Biochemist: A lysine projects from the helix of our target, small ubiquitin-related modifier (SUMO), toward a nanobody. What surrounds it?

The target: MSEEKPKEGVKTENDHINLKVAGQDGSVVQFKIKRHTPLSKLMKAYCERQGLSMRQIRFRFDGQPISETDTPAQLEMEDEDTIDVFQQQTGGVRGGQLPLGCSP

The starting nanobody: QVQLQESGGGLVQAGESLRLSCAASGGTISDYDMGWFRQAPGKEREFVASIDHEIEFIYAMDFVKGRFTISRDNSKNTLYLQMNSLKPEDTAVYYCAAGRNVENYREPESYDYWGQGTQVTVSS

Here is the predicted structure of the unmutated complex.
């Protein structure tokens, strides 16, 4: 009863997995997400927690950009996998198109 | 349909703590986005904090960050709001709310099920 995540190995891995979101500054924020939930929900939550705009950053898994509709299951993510966050290379806030971000 | 019942409100002095509970029945809270709202006399219902069940992420208003903690206990099918360092301006009726896929967590209209509320009164 003291654990929020499932405690046993049969803890229905389809419910939630733990993902790490790693910034270029060496920071790591951990999130739980259901395997079939669009990663856009996690990306939005990351931006909320970090006080960032989704237009300022990009998310990648295994070097590949993450689509708004990608799910952990579709990308075959496993527990404790890492998503990498990169700053958009600009001198400031841009209104331009981002290759991949949190904003729908 | 899920039914929600809040408890734990009462009269306290400024600086004290309260823990609100929201017991759910007729549904499993881990399948819902859950939130707390409050309504002071003569004011509109105000978002306090919520949990997104798909990512287990907590949203909270700046005015309560560091003082209020939302949590849930799935084995008891209960949502909690731990309120510390209470101030007179926290005086309100506190409501528990639930929705299946809440896209706008700050909007009361995004939640389908509501409790009756529990009164919290903080005296100076």
């Amino acid at each position: 009863m003291s654990e929020e995540k499932p405690k046993e190995g049969v803890k229905t891995e389809n419910d939630h997995i733990n993902l790490k979101v790693a910034g270029q500054d060496g920071s790591v924020v951990q999130f739980k997400i259901k395997r079939h939930t669009p990663l856009s929900k996690l990306m939005k939550a990351y931006c909320e927690r970090q006080g960032l705009s989704m237009r300022q950053i990009r998310f990648r898994f295994d070097g590949q950009p993450i689509s708004e509709t990608d799910t952990p299951a579709q990308l075959e993510m496993e527990d404790e996998d890492t998503i990498d966050v990169f700053q958009q290379q600009t001198g400031g806030v841009r209104g331009g198109q981002l290759p991949l971000g949190c904003s729908p | 349909q899920v039914q929600l019942q809040e408890s734990g409100g009462g009269l306290v002095q400024a600086g004290e703590s309260l823990r609100l509970s929201c017991a759910a029945s007729g549904g499993t809270i881990s399948d819902y986005d859950m939130g707390w709202f409050r309504q002071a006399p003569g004011k509109e219902r105000e978002f306090v904090a919520s949990i997104d069940h798909e990512i287990e992420f907590i949203y909270a208003m700046d005015f309560v960050k560091g003082r209020f903690t939302i949590s849930r206990d799935n084995s008891k099918n209960t949502l909690y709001l731990q309120m510390n360092s209470l101030k007179p301006e926290d005086t309100a009726v506190y409501y528990c709310a639930a929705g299946r896929n809440v896209e706008n967590y700050r909007e009361p209209e995004s939640y389908d099920y509501w409790g009756q509320g529990t009164q919290v009164t903080v005296s100076s």

Structural biologist: That is target Lys41. Its helix also carries Ala45, Glu48 and Arg49, beside a strand that includes Phe31 through Lys34. The nanobody, numbered sequentially rather than by an antibody scheme, meets this surface with CDR2. Every structure and binding outcome here comes from computation, not measurement.

Biochemist: In the nanobody, Glu56 touches target His16 and salt-bridges Lys32, while Phe57 rests against target Phe31, Ala45, Glu48 and Arg49. Would a variant with E56D and F57Y be preferred?

Structural biologist: Yes, it is predicted to bind better and becomes the working design. The shorter Asp56 keeps the salt bridge, and Tyr57 retains target Phe31 and Ala45 while hydrogen-bonding to Glu48. That bond may help, though neither replacement is tested alone.

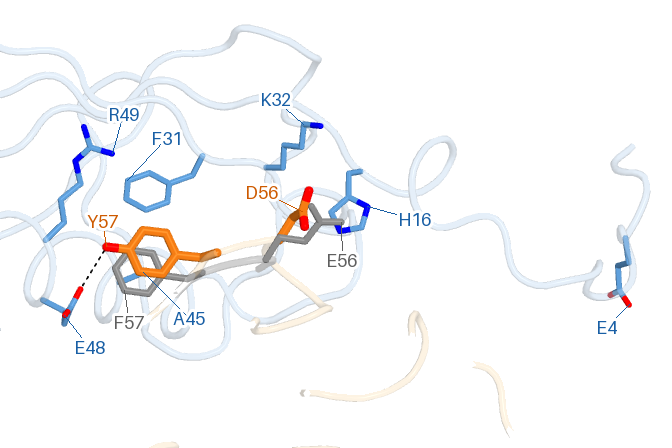
E56D and F57Y near target Phe31, Lys32 and Glu48, with old side chains gray, new ones orange and target residues blue. These views use one predicted model apiece and draw its polar contacts as dashes; the description keeps to bonds found in a majority of the models.

Biochemist: Glu54 salt-bridges target Lys41, touches Thr37 and makes backbone hydrogen bonds with His16 and Lys34. In CDR3, Asn101 grazes Lys41. Would E54D with N101D raise or lower binding?

Structural biologist: Lower it sharply, the prediction says. Asp54 keeps its salt bridge but loses the His16 bond and Lys41 packing, perhaps through shorter reach. Asp101 has no stable partner, and the Asp56 bridge to target Lys32 disappears.

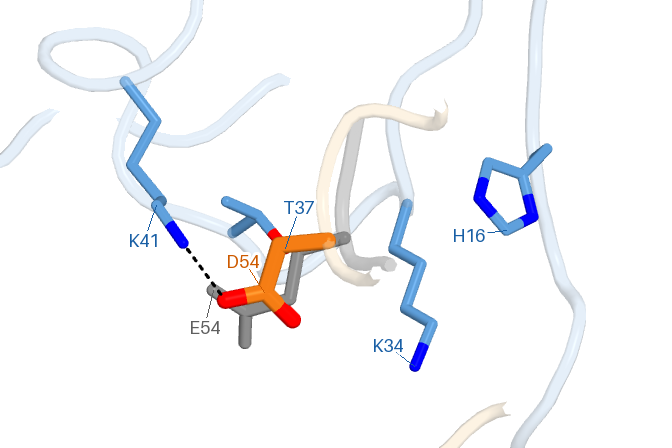
E54D beside target His16, Lys34, Thr37 and Lys41.

Biochemist: With E54D and D56G, which removes the acid paired with target Lys32, would the nanobody lose grip?

Structural biologist: Yes, its modelled grip loosens greatly, and no reliable placement emerges. Glycine may cost both charge pairing and loop stiffness.

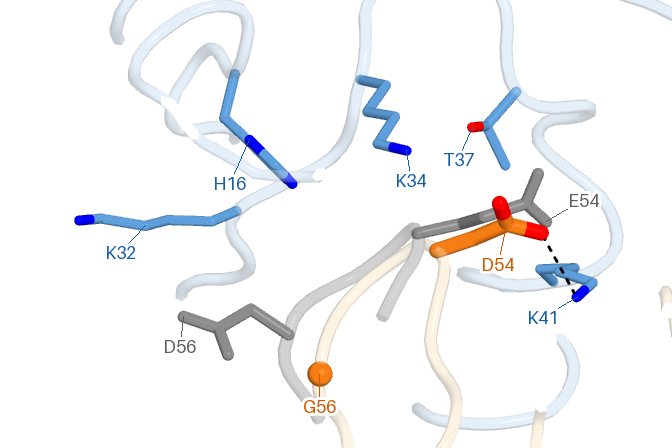
E54D and D56G near target Lys32, Lys34 and Lys41.

Biochemist: Nanobody Asp112 has no lasting target contact. Would E54D, N101D and D112A together beat the working design?

Structural biologist: No, the working design is predicted to bind better. Asp54 bridges both target Lys34 and Lys41, and nanobody Tyr105 meets Glu48, but Asp56 again loses its Lys32 bridge, which may offset those gains.

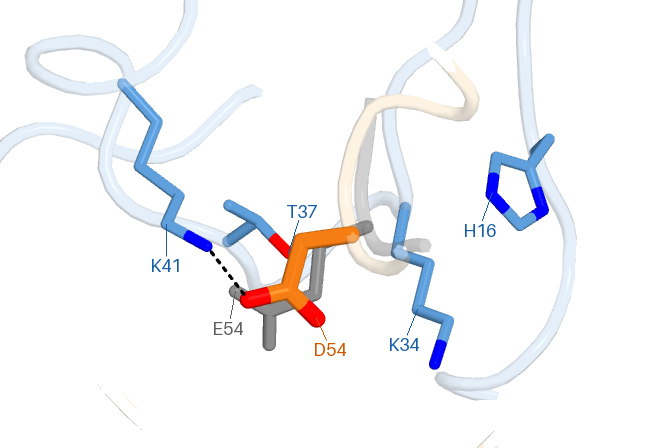
E54D among target His16, Lys34, Thr37 and Lys41.

Biochemist: Asn101 skims target Lys41, and nanobody Glu103 holds nothing steadily. Which way would N101D with E103G move binding?

Structural biologist: Down, by prediction. Neither new residue engages the target, yet the Asp56 bridge to Lys32 goes, suggesting an indirect effect on CDR2.

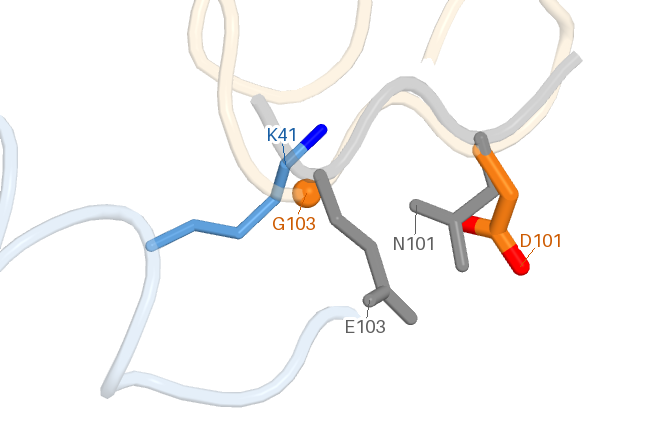
N101D and E103G with target Lys41.

Biochemist: His53 bonds through its backbone to target His16. Would H53Q, with D56K and N101F at the Lys32 and Lys41 contacts, loosen the hold?

Structural biologist: Yes, the computed hold is far weaker, with no dependable pose. Placing lysine opposite target Lys32 plausibly turns attraction into repulsion, although the other replacements may contribute.

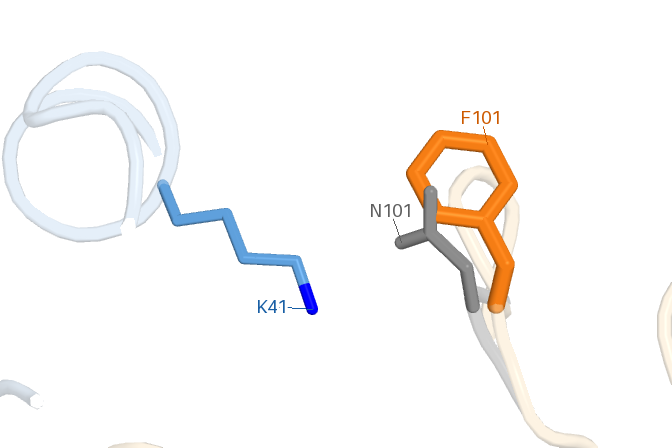
N101F near target Lys41, overlaid on the working design's pose.

Biochemist: Asp33 in CDR1 salt-bridges target Lys41, Tyr57 spans target Phe31, Ala45 and Glu48, and nanobody Tyr105 brushes Glu48. Would D33G, Y57K and Y105N be favored?

Structural biologist: No, predicted binding is much worse, and the arrangement is uncertain. Removing both an acid at Lys41 and a ring at Phe31 could explain it.

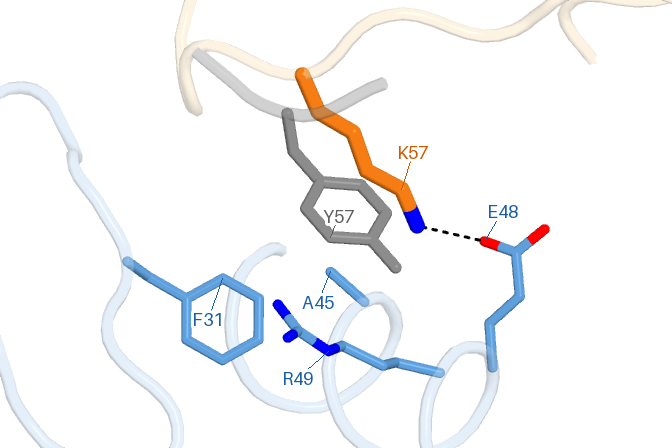
Y57K with target Phe31, Ala45, Glu48 and Arg49.

Biochemist: His53 and Glu54 both bond to target His16. Should H53K with E54D raise or lower binding?

Structural biologist: Neither; expect about the same, so the working design stays. Lys53 only grazes target Lys34, while Asp54 bridges Lys34 and Lys41. Nanobody Ile55 and Asp56 reach Phe31, and Asp56 pairs backbones with Lys32. Those gains may balance the losses, which include the Lys32 salt bridge and Glu48 hydrogen bond.

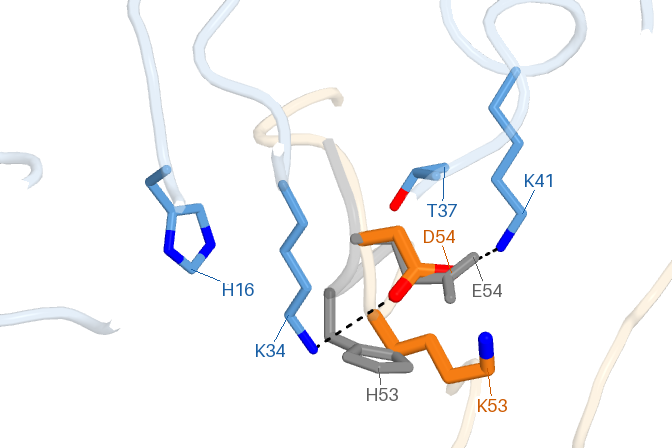
H53K and E54D near target His16, Lys34 and Lys41.

Biochemist: Would D33Y and Y57L, replacing an acid at target Lys41 and the ring against target Phe31, cost grip?

Structural biologist: Yes, a great deal in the prediction, which settles on no pose. Tyrosine cannot supply the acid's charge, and leucine may cover the surface less well than a ring.

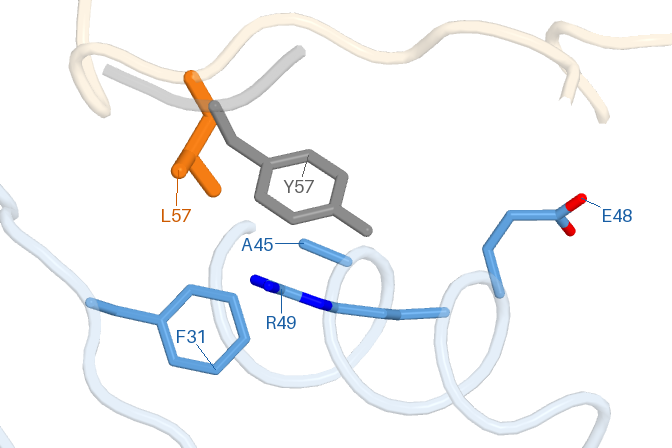
Y57L with target Phe31, Ala45, Glu48 and Arg49.

Biochemist: Asp52 and Glu54 each lie against target Lys41 and salt-bridge it. Would D52P with E54D be preferred?

Structural biologist: Yes, it is predicted to bind better, and both replacements carry forward. Pro52 makes no steady contact. Asp54 keeps the Lys41 bridge and hydrogen-bonds to target Thr37. As with H53K and E54D, Phe31 packing and Lys32 backbone pairing appear while the Lys32 bridge and Glu48 bond go. Proline may shape the loop to suit the shorter acid.

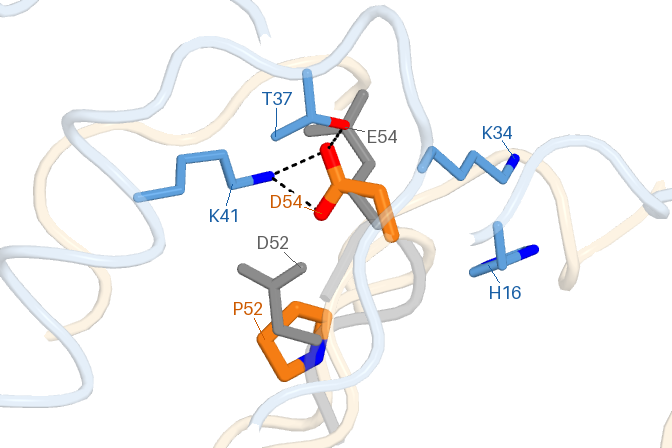
D52P and E54D near target Lys34, Thr37 and Lys41.

Biochemist: Asp54 and Asp56 now pair backbones with target Lys34 and Lys32. Would D54G with D56H raise or lower binding?

Structural biologist: Lower it steeply, by prediction, leaving no trustworthy pose. Losing two acids beside a lysine-rich surface is a likely cause.

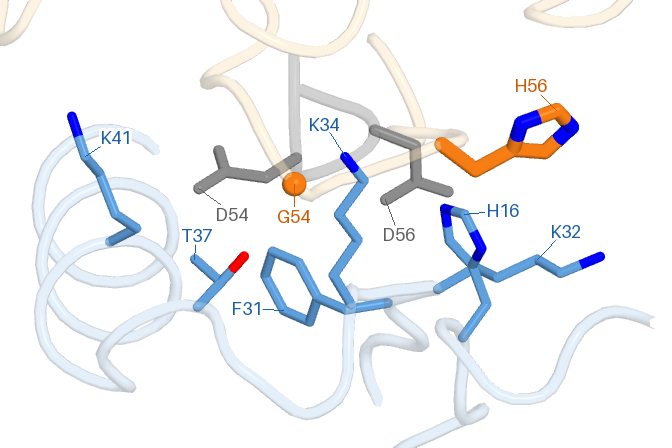
D54G and D56H near target Lys32, Lys34 and Lys41.

Biochemist: Tyr57 and Tyr59 lie along the target helix, hydrogen-bonding to the backbone of Arg49 and Ala45 respectively. Would Y57P with Y59F weaken the grip?

Structural biologist: Yes, the modelled grip is far looser and the placement unresolved. Both hydroxyls go, and proline removes an aromatic ring and may distort the backbone.

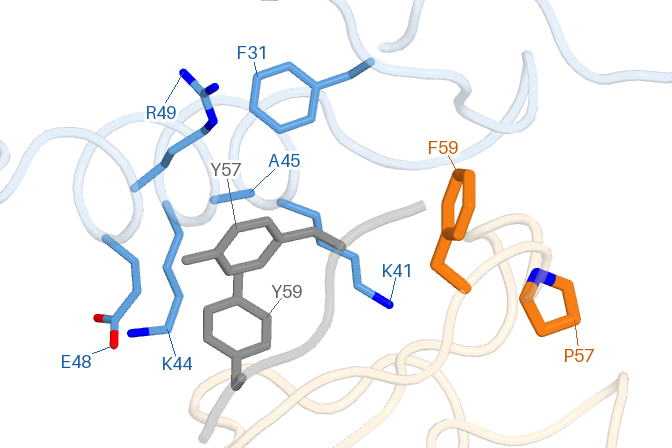
Y57P and Y59F near target Ala45, Glu48 and Arg49, overlaid on the working design's pose.

Biochemist: Nanobody Asp31 has no steady partner, whereas Asp54 and Asp56 contact the target lysines. Would D31R, D54H and D56M come out ahead?

Structural biologist: No, the working design is predicted to bind far better. No clear pose emerges, but removing three acids and adding arginine probably suits this positive patch poorly.

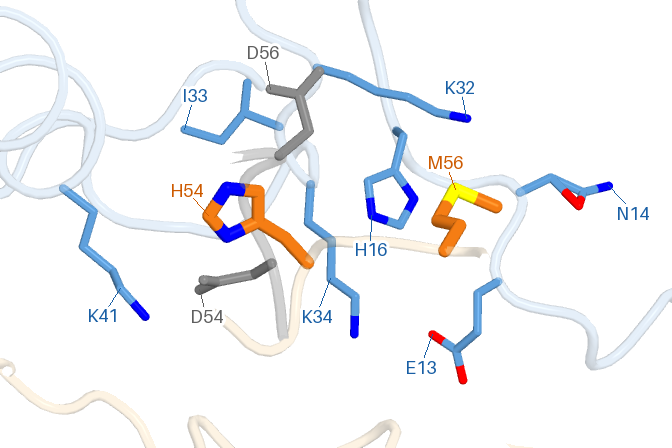
D54H and D56M near target Lys32, Lys34 and Lys41, overlaid on the working design's pose.

Biochemist: Nanobody Ile29 and Asn101 now lack stable contacts, while Tyr105 touches and hydrogen-bonds to target Lys41. What would I29F, N101D and Y105Q do to binding?

Structural biologist: Raise it, the prediction says, so all three join the working design. Phe29 and Asp101 hold nothing steadily, and Gln105 merely brushes Lys41. Elsewhere, nanobody Ser30 gains a backbone bond to target Lys34, Ile55 regains Lys41, and Tyr59 loses Ala45. The benefit may be indirect; the contacts don't identify its source.

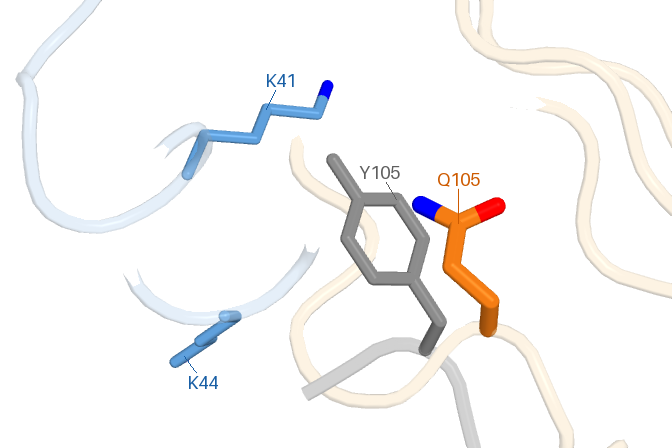
Y105Q beside target Lys41 and Lys44.

Biochemist: Ile55 nestles among target Phe31, Ile33, Lys41 and Leu42, while nanobody Asp33 and Asp54 bridge Lys41. Would D33W, D54N and I55H lose grip?

Structural biologist: Yes, computed binding falls greatly, without a convincing pose. Both charges vanish and a polar ring replaces a greasy side chain; either could hurt.

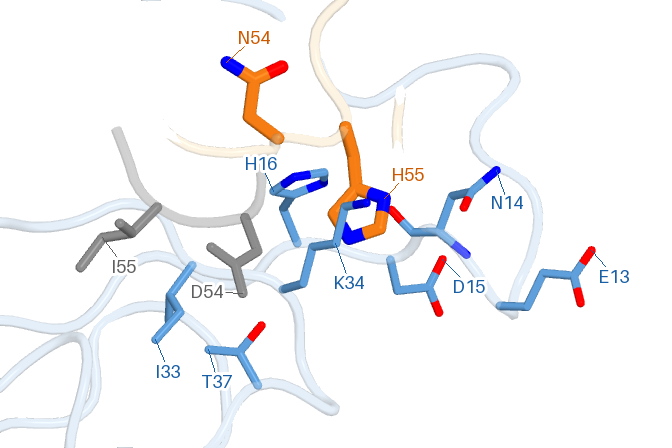
D54N and I55H near target Ile33, Lys34 and Thr37, overlaid on the working design's pose.

Biochemist: His53 now hydrogen-bonds to target Lys34. Would H53Y be preferred, together with I55V in that hydrophobic cluster?

Structural biologist: No, it is predicted to bind much worse. Tyr53 touches Lys34 without the hydrogen bond, Val55 hardly reaches target Phe31 and Lys32, the pose shifts, and Ser30 loses its bond. Valine may be too small, though its effect isn't isolated.

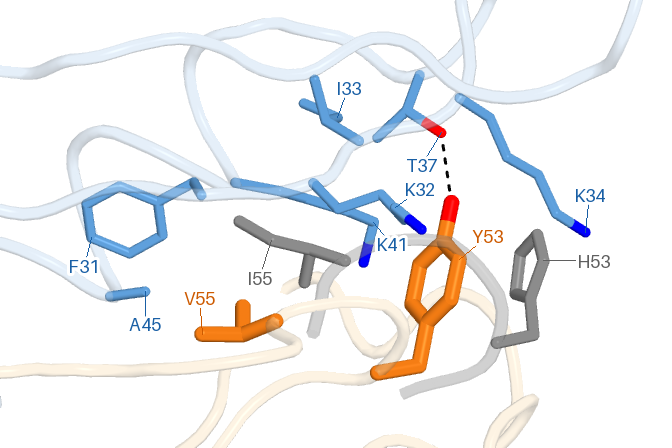
H53Y and I55V near target Phe31, Ile33 and Lys34.

Biochemist: Asp56 bonds to the backbone of target Lys32, and Tyr57 covers Phe31 and the helix. Would D56P with Y57F raise or lower binding?

Structural biologist: Expect a large drop. Pro56 still touches Lys32 and Phe57 the helix, but both leave Phe31, and nanobody Ser30 and His53 lose their Lys34 bonds. Proline lacks the amide hydrogen used in strand pairing, making it the likelier cause.

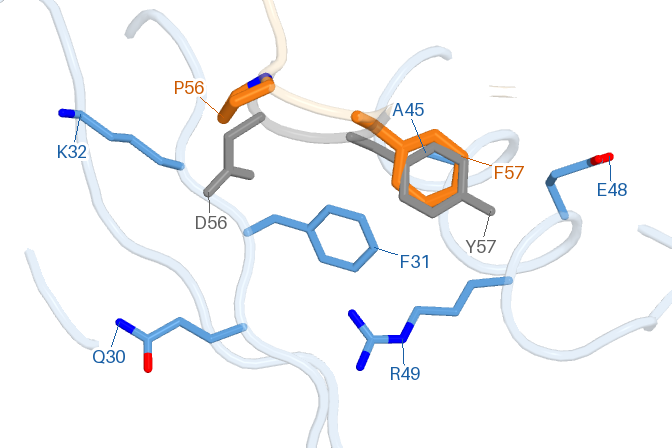
D56P and Y57F near target Phe31, Lys32 and Glu48.

Biochemist: Asp54 holds target Lys41, and Ile55 and Tyr57 share target Phe31. Would D54Q, I55F and Y57N loosen the grip?

Structural biologist: Yes, severely in the prediction, with no reliable placement. Lost charge, crowding at 55 and lost aromatic packing at 57 could all contribute.

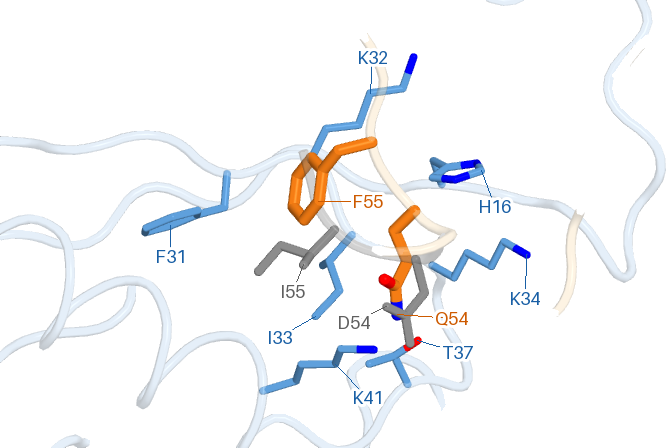
D54Q and I55F near target Phe31, Ile33 and Lys41, overlaid on the working design's pose.

Biochemist: Which design is best overall?

Structural biologist: The one carrying I29F, D52P, E54D, E56D, F57Y, N101D and Y105Q. It is predicted to bind far better than the start, with a confidently modelled interface.

Its sequence: QVQLQESGGGLVQAGESLRLSCAASGGTFSDYDMGWFRQAPGKEREFVASIPHDIDYIYAMDFVKGRFTISRDNSKNTLYLQMNSLKPEDTAVYYCAAGRDVENQREPESYDYWGQGTQVTVSS

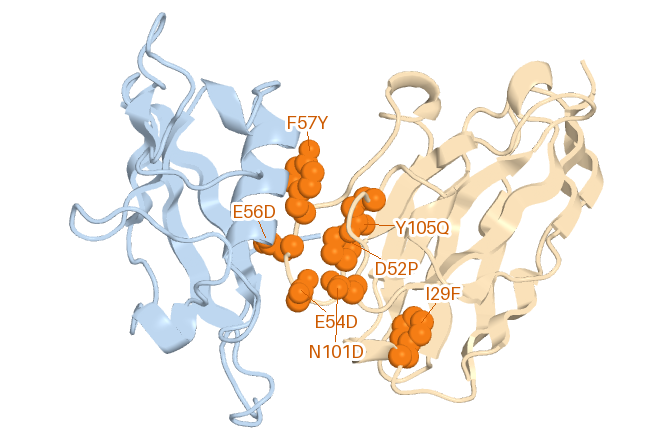
The final complex, with the target pale blue, the nanobody pale orange and side chains that differ from the start as orange spheres.

Biochemist: What does this target want from a binder?

Structural biologist: The predictions favor acids around a hydrophobic center, mostly supplied by CDR2. Binder Asp33 and Asp54 pair with target Lys41. Isoleucine at 55 fits against target Phe31, Ile33 and Leu42, and tyrosine at 57 spans Phe31 and the helix. Aspartates at 54 and 56 pair backbones with the target strand. At the edges, binder Ser30 and His53 bond to target Lys34, while binder Tyr59 and Arg106 meet target Glu48.

They disfavor variants that strip those acids, resize Ile55, remove the aromatic ring at 57 or put proline at 56 or 57, though all of that rests on combined replacements. Context matters too: E54D and N101D each appear in poorer variants, yet both belong to the design the predictions favor most.